# Minibinder mutations against a Roseospira LysM protein

The target was a LysM peptidoglycan-binding domain-containing protein from Roseospira.

Target sequence: MAPRQSRTPWWISVVAVAALVGVTAYAWTTVEDREAALADLRAERQALRSQVGALAEERDAVVRELEAALRIGEGLSARVDQLEADLAEANRTRLEVREVRGTADFPIQRAMAEAGDTVSAFAAREGTTDAVVRALNPWLGNTTELDGWQTLWVPKPE

Starting minibinder: SDEDLSPEERERREFLDNYGMSLKGALRKAKETGSPEDIEKAEEMIKVLIAYFSEEDVKKALRIALAQ

All structures and effects on binding were predicted computationally, and none was measured.

## The target's Arg134–Pro138 stretch and a binder loop

Design 1, with Lys41→Tyr in binder helix 2, outperformed the starting sequence in silico. Lysine had hydrogen-bonded to the backbone of target Pro138. Tyrosine bonded to the backbone of target Arg134 instead and lay against Arg134 and Ala135, although binder Tyr52 lost touch with target Val132. The ring probably helped by covering helix surface while still presenting a hydrogen-bond donor. This design became the parent.

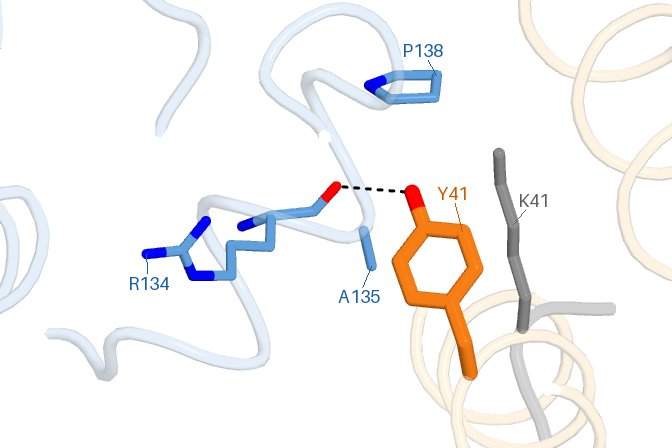
Lys41→Tyr beside target Arg134, Ala135 and Pro138, with the old side chain in gray, the new one in orange and target residues in blue. Dashes in these pictures mark polar contacts in a single prediction; the text counts only contacts that most of the models share.

Design 2 carried the loop mutation Ser35→Asp, and the modelled interaction was essentially unchanged. The pose shifted, but neither residue made lasting contact with the target, which may explain why the added charge mattered little. The parent was retained.

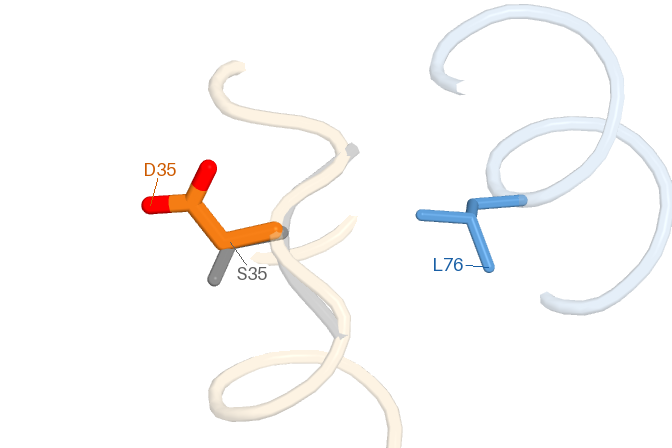
Ser35→Asp with target Leu76, the old binder superimposed on the new pose.

Design 3, Ser22→Val in helix 1, was predicted to bind much more weakly. Both side chains rested on target Pro138, but the binder shifted. Its Tyr52 regained target Val132, while its Tyr41 lost both the hydrogen bond and the packing with target Arg134. The branched valine may have been too bulky beside the proline ring, and it was dropped.

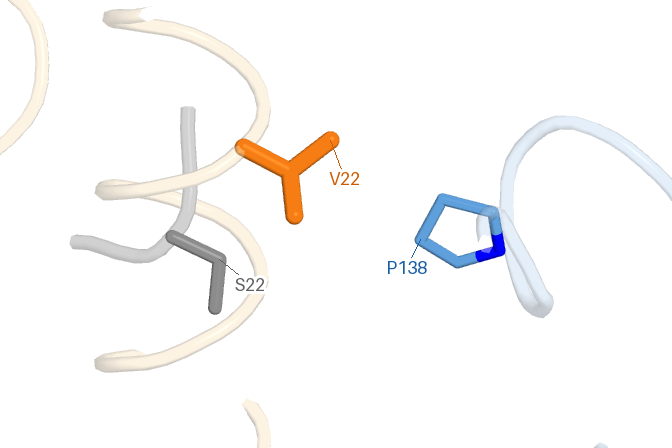
Ser22→Val next to target Pro138.

## Binder helix 2 and its neighbours

Design 4 combined Leu27→Ser and Lys31→His in helix 1, Val48→Leu in helix 2 and Lys59→Tyr in helix 3, and it underperformed severely in silico. No reliable binding pose emerged. In the parent, Val48 had nestled among target Val132, Ala135 and Leu136, Leu27 had touched target Leu66 and Leu70, and Lys59 had met target Val80. Crowding at position 48 or lost hydrophobic contact at 27 could have contributed, but neither was tested alone.

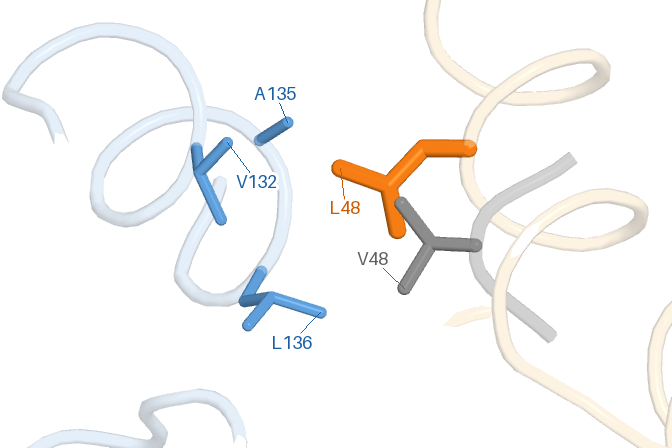
Val48→Leu among target Val132, Ala135 and Leu136.

With Glu14→Tyr and Asn18→Arg in helix 1 and Tyr41→Lys and Glu44→Met in helix 2, the modelled interaction of design 5 got weaker. Position 14 stayed free, Arg18 reached target Trp139, and Met44 kept the contact with target Ala131. Lys41 made none of the tyrosine's contacts, and binder Met45 left target Ala135. Given design 1, the reversion at 41 probably accounted for part of the decline, despite a new hydrogen bond from binder Tyr19 to the target's Ala135 backbone.

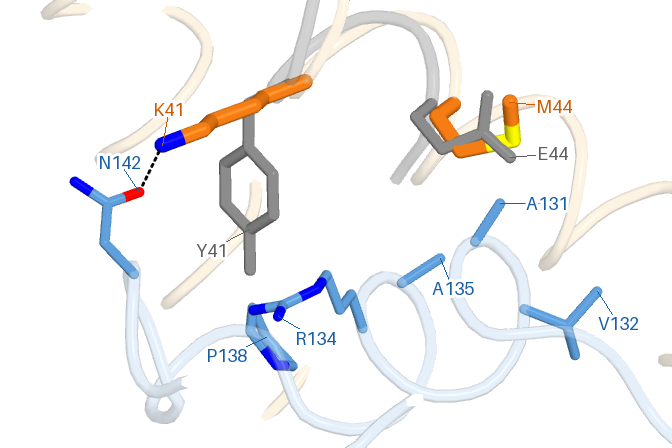
Tyr41→Lys and Glu44→Met near target Ala131, Arg134, Ala135 and Pro138.

Design 6, Glu43→Asn in helix 2, was predicted to bind more weakly than the parent. Glutamate had grazed target Glu65, and asparagine only brushed Glu65, Leu66 and Ala69. Removing a negative charge near another might have been expected to help, so these contacts did not explain the result. Design 1 remained the parent.

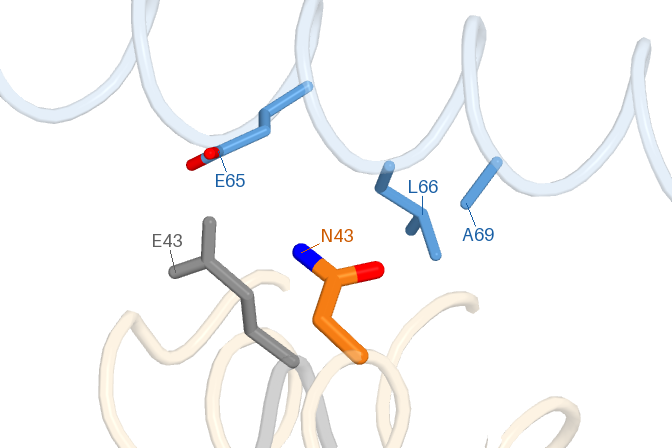
Glu43→Asn near target Glu65, Leu66 and Ala69.

## The target's Phe106–Leu136 surface and its rim

Design 7 introduced Phe15→Met, Tyr19→Ile and Leu27→Phe in helix 1 and Ile39→Leu in helix 2, and it fell far behind in silico. The binder could no longer be placed with confidence. The parent's Phe15 had packed against target Phe106, Ile108 and Trp153, and its Tyr19 against target Leu136. Losing both rings from this hydrophobic surface was a plausible cause, though the other two mutations could not be excluded.

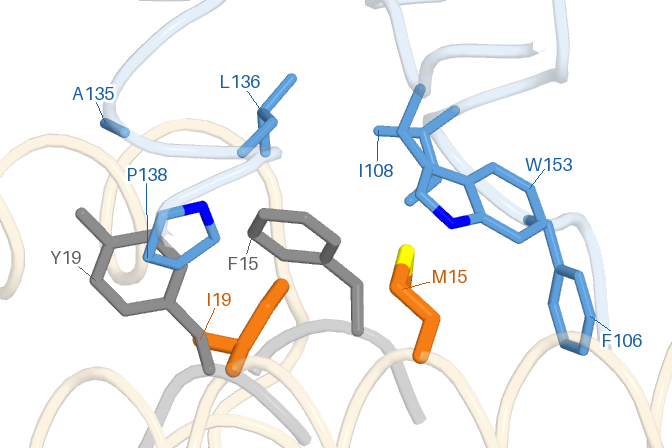
Phe15→Met and Tyr19→Ile with target Phe106, Ile108, Leu136 and Trp153.

Design 8 paired Glu44→Phe in helix 2 and the loop mutation Phe53→Ile with Lys59→Val and Leu66→Arg in helix 3, and its modelled interaction was much weaker. Again, no dependable pose was found. Phe53 had spanned target Phe106, Pro107, Ile108 and Leu136, a surface that the shorter isoleucine might not cover. The other three positions had touched target Ala131, Val80 and Leu70, respectively, and may have shared in the effect.

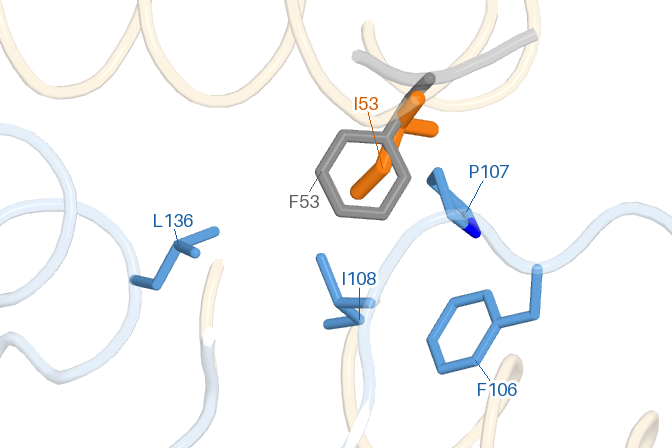
Phe53→Ile with target Phe106, Pro107, Ile108 and Leu136, the variant superimposed on the earlier pose.

Design 9, carrying Arg12→Lys and Ser22→Leu in helix 1, Glu44→Trp in helix 2 and Arg63→Gly in helix 3, underperformed in silico. Lys12 and Trp44 added hydrogen bonds to the backbones of target Asp105 and Ala131, Leu22 stayed on target Pro138, and Gly63 touched nothing. However, the pose moved, and binder Tyr41, Met45 and Phe53 lost their packing with target Arg134, Ala135 and Leu136, respectively. The larger residues at 22 and 44 may have pried the binder off that helix.

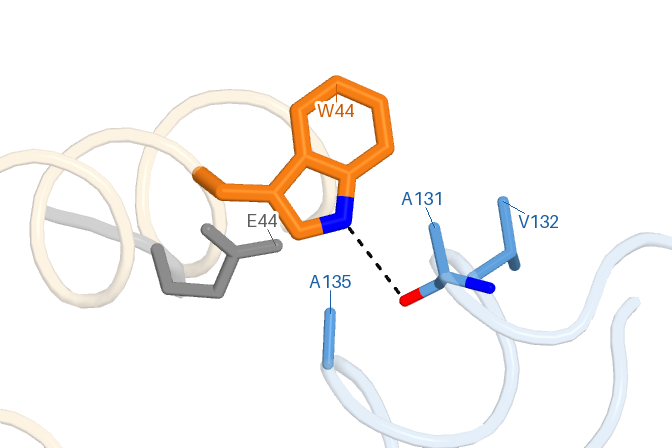
Glu44→Trp beside target Ala131, Val132 and Ala135.

Design 10 brought together Asn18→Met in helix 1, Glu44→Ala in helix 2, and Lys60→Tyr and Leu62→Ala in helix 3, and it was predicted to bind more tightly. In a shifted pose, Met18 packed against target Pro138, where asparagine had made no lasting contact. Ala44 gave up target Ala131 and just grazed Ala135, while positions 60 and 62 stayed off the target. A flexible nonpolar side chain suits a proline ring, and alanine may have eased the fit, but no single mutation could be credited. All four were carried forward in the new parent.

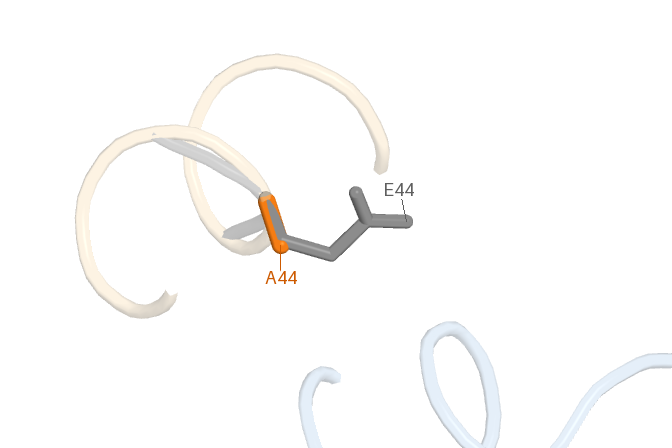
Glu44→Ala, with the old binder superimposed on the new pose and no target residue close enough to draw.

Design 11 changed only the loop residue, Phe53→His, and underperformed by a wide margin in silico. Phenylalanine had covered target Phe106, Pro107, Ile108 and Leu136, whereas the histidine variant had no credible pose. A smaller, polar ring was apparently a poor match for this nonpolar site.

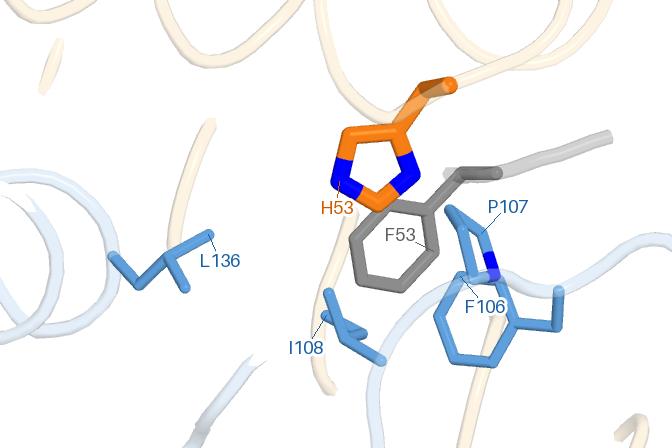
Phe53→His among target Phe106, Pro107, Ile108 and Leu136.

## Binder helix 1 and the flanking positions

The modelled interaction weakened in design 12, which contained Met18→Arg, Leu27→Met and Lys31→Glu in helix 1 and Glu55→Leu in helix 3. Positions 27 and 31 stayed clear of the target, and Leu55 only skimmed target Asn91. Arg18 traded target Pro138 for Trp139 as the pose shifted. Design 5 had also placed arginine here, hinting that it suited the site less well than methionine, though neither design isolated it.

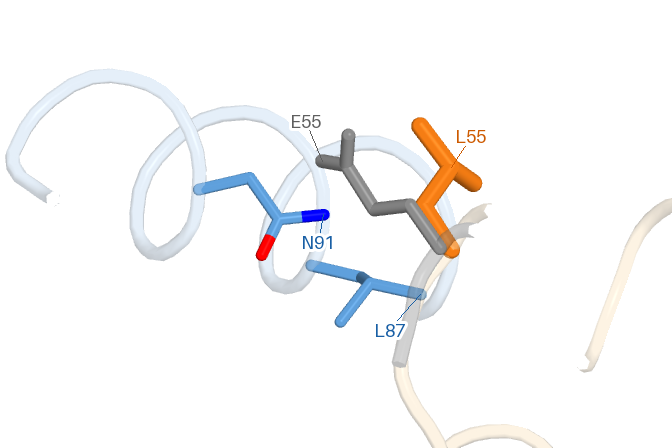
Glu55→Leu near target Leu87 and Asn91, the old binder superimposed on the new pose.

Design 13, with Tyr19→Phe and Leu27→His in helix 1 and Glu43→Tyr and Leu49→Tyr in helix 2, was predicted to bind far more weakly. The binder adopted a different pose, with His27 against target Leu66 and Leu70, Tyr43 against target Val62 and Glu65, and position 49 still free. Phe19 left target Leu136, and the salt bridge that Glu43 made with target Arg79 in this parent disappeared. The new contacts seemingly could not make up for those losses.

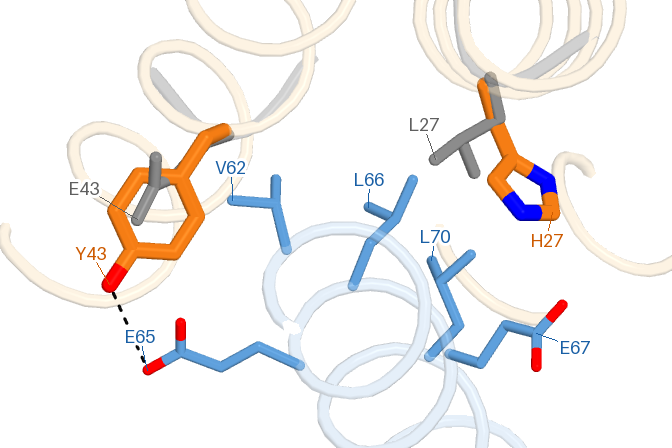
Glu43→Tyr and Leu27→His near target Val62, Glu65, Leu66 and Leu70, the old binder superimposed on the new pose.

Design 14 combined Arg12→Tyr in helix 1, Tyr41→Trp in helix 2, and Asp57→Phe and Ala62→Lys in helix 3, and it underperformed heavily in silico. Tyr12 added target Trp153 to its Phe106 contact, Phe57 reached target Val100 and Phe106, and Lys62 formed salt bridges with target Asp81 and Glu84. Trp41 still packed on target Arg134 but lacked the backbone hydrogen bond, and binder Met45 slipped off target Ala135. The extra contacts may have come at the cost of a poorer fit on that helix.

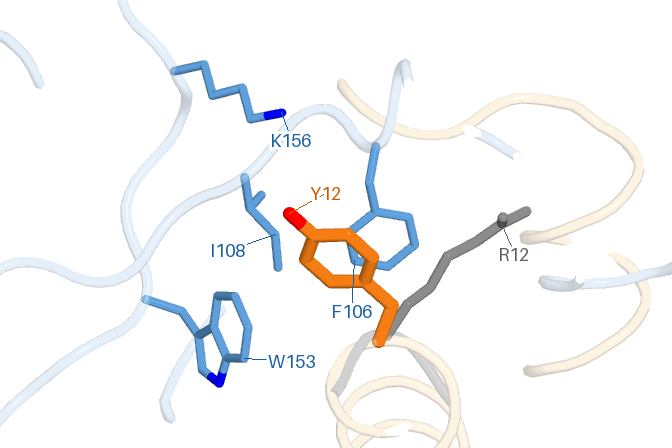
Arg12→Tyr with target Phe106, Ile108, Trp153 and Lys156, the old binder superimposed on the new pose.

For design 15, comprising Glu11→Asp and Leu23→Phe in helix 1 and Glu55→Thr and Ala62→Leu in helix 3, predicted binding was much weaker. Asp11 kept the salt bridge to target Arg110 and the contact with Trp153. Thr55 hydrogen-bonded to target Glu84, Leu62 met target Leu76, and Phe23 touched nothing. Binder Met18 and Ser22 both left target Pro138, and binder Tyr19 left target Leu136. The shorter acid may have pulled helix 1 out of position, although any of the four could have caused the shift.

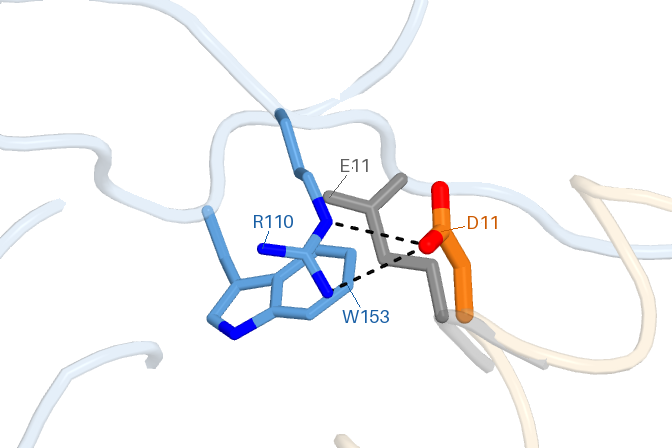
Glu11→Asp with target Arg110 and Trp153, the old binder superimposed on the new pose.

Design 16 carried Met18→Asn in helix 1, Tyr41→Thr and Met45→Lys in helix 2 and Glu55→Asp in helix 3, and it underperformed in silico. Asn18 and Thr41 made no lasting target contact, and Lys45 kept target Ala135 but lost Pro138. A new salt bridge from Asp55 to target Arg94 apparently did not offset the thinner packing along the target's Arg134–Pro138 stretch. Design 10 remained the parent.

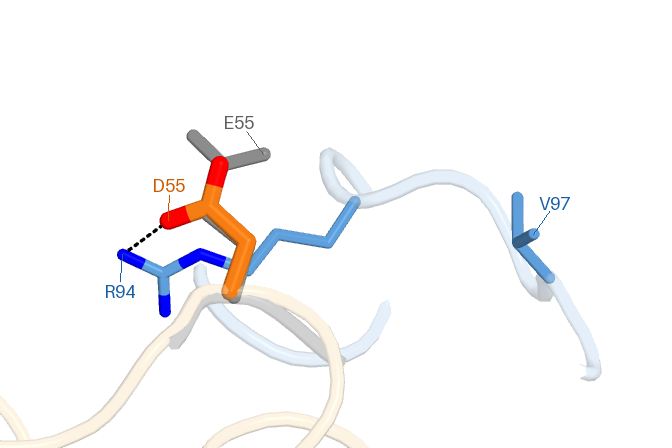
Glu55→Asp near target Arg94 and Val97.

## The binder's position 53 and helix 3

Design 17, Phe53→Leu in the loop after helix 2, was predicted to bind far more weakly. Leucine still touched target Phe106, Pro107 and Ile108 but missed Leu136. Binder Met18 also lost target Pro138, and binder Tyr41 moved its hydrogen bond from target Arg134 to Pro138. Together with the histidine variant, this suggested that the site needed both the reach and the nonpolar character of phenylalanine.

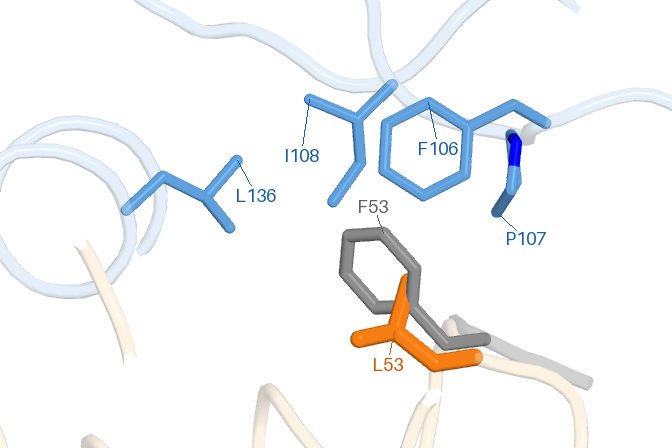
Phe53→Leu among target Phe106, Pro107, Ile108 and Leu136.

Design 18, Arg63→Gln in helix 3, performed on a par with the parent in silico and was not adopted. Arginine had made no steady contact, while glutamine hydrogen-bonded to target Asn91. Such a peripheral bond probably gained little over bonding to water.

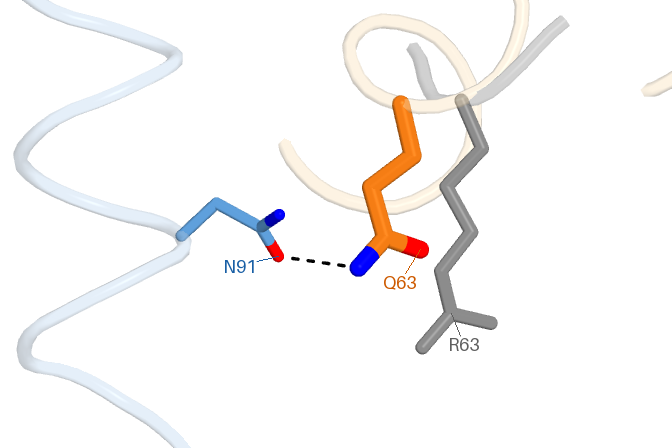
Arg63→Gln beside target Asn91.

## The interface as a whole

Design 10 was the best overall, carrying Asn18→Met, Lys41→Tyr, Glu44→Ala, Lys60→Tyr and Leu62→Ala. It had a confidently modelled interface and was predicted to bind much more tightly than the starting minibinder.

Final sequence: SDEDLSPEERERREFLDMYGMSLKGALRKAKETGSPEDIEYAEAMIKVLIAYFSEEDVKYAARIALAQ

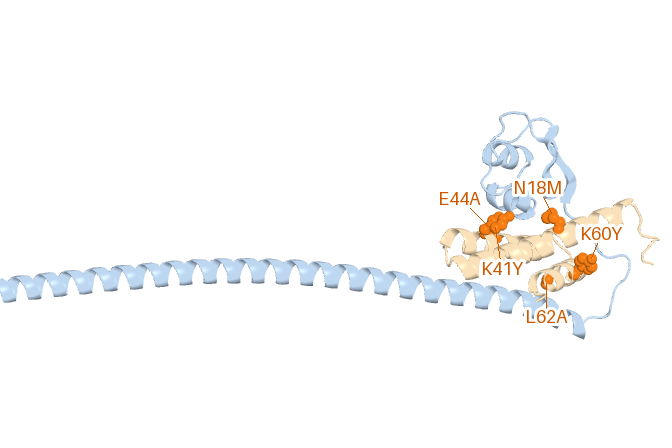
The final complex, with the target in pale blue, the binder in pale orange and side chains that differ from the start as orange spheres.

The predictions favored a binder that covered the target's nonpolar surface with aromatic rings. Phe53 spanned target Phe106, Pro107, Ile108 and Leu136, and it had the clearest support from single mutations. Around it, Phe15 packed on target Phe106, Ile108 and Trp153, Tyr19 on target Leu136, and Tyr52 on target Pro107 and Pro155.

Along the target's Val132–Pro138 stretch, the models preferred tyrosine at binder position 41, for packing and a backbone hydrogen bond, and a small serine at 22. Methionines at 18 and 45, a compact valine at 48 and alanine at 44 completed that fit, though these were varied only in combination. At the edges, binder Glu11 and Glu43 paired with target Arg110 and Arg79.

The predictions argued against a smaller or polar residue at 53, added bulk at 22, and removal of the ring at 41. New peripheral hydrogen bonds and salt bridges brought no predicted gain when the binder's packing on the target's Arg134–Pro138 stretch was disturbed.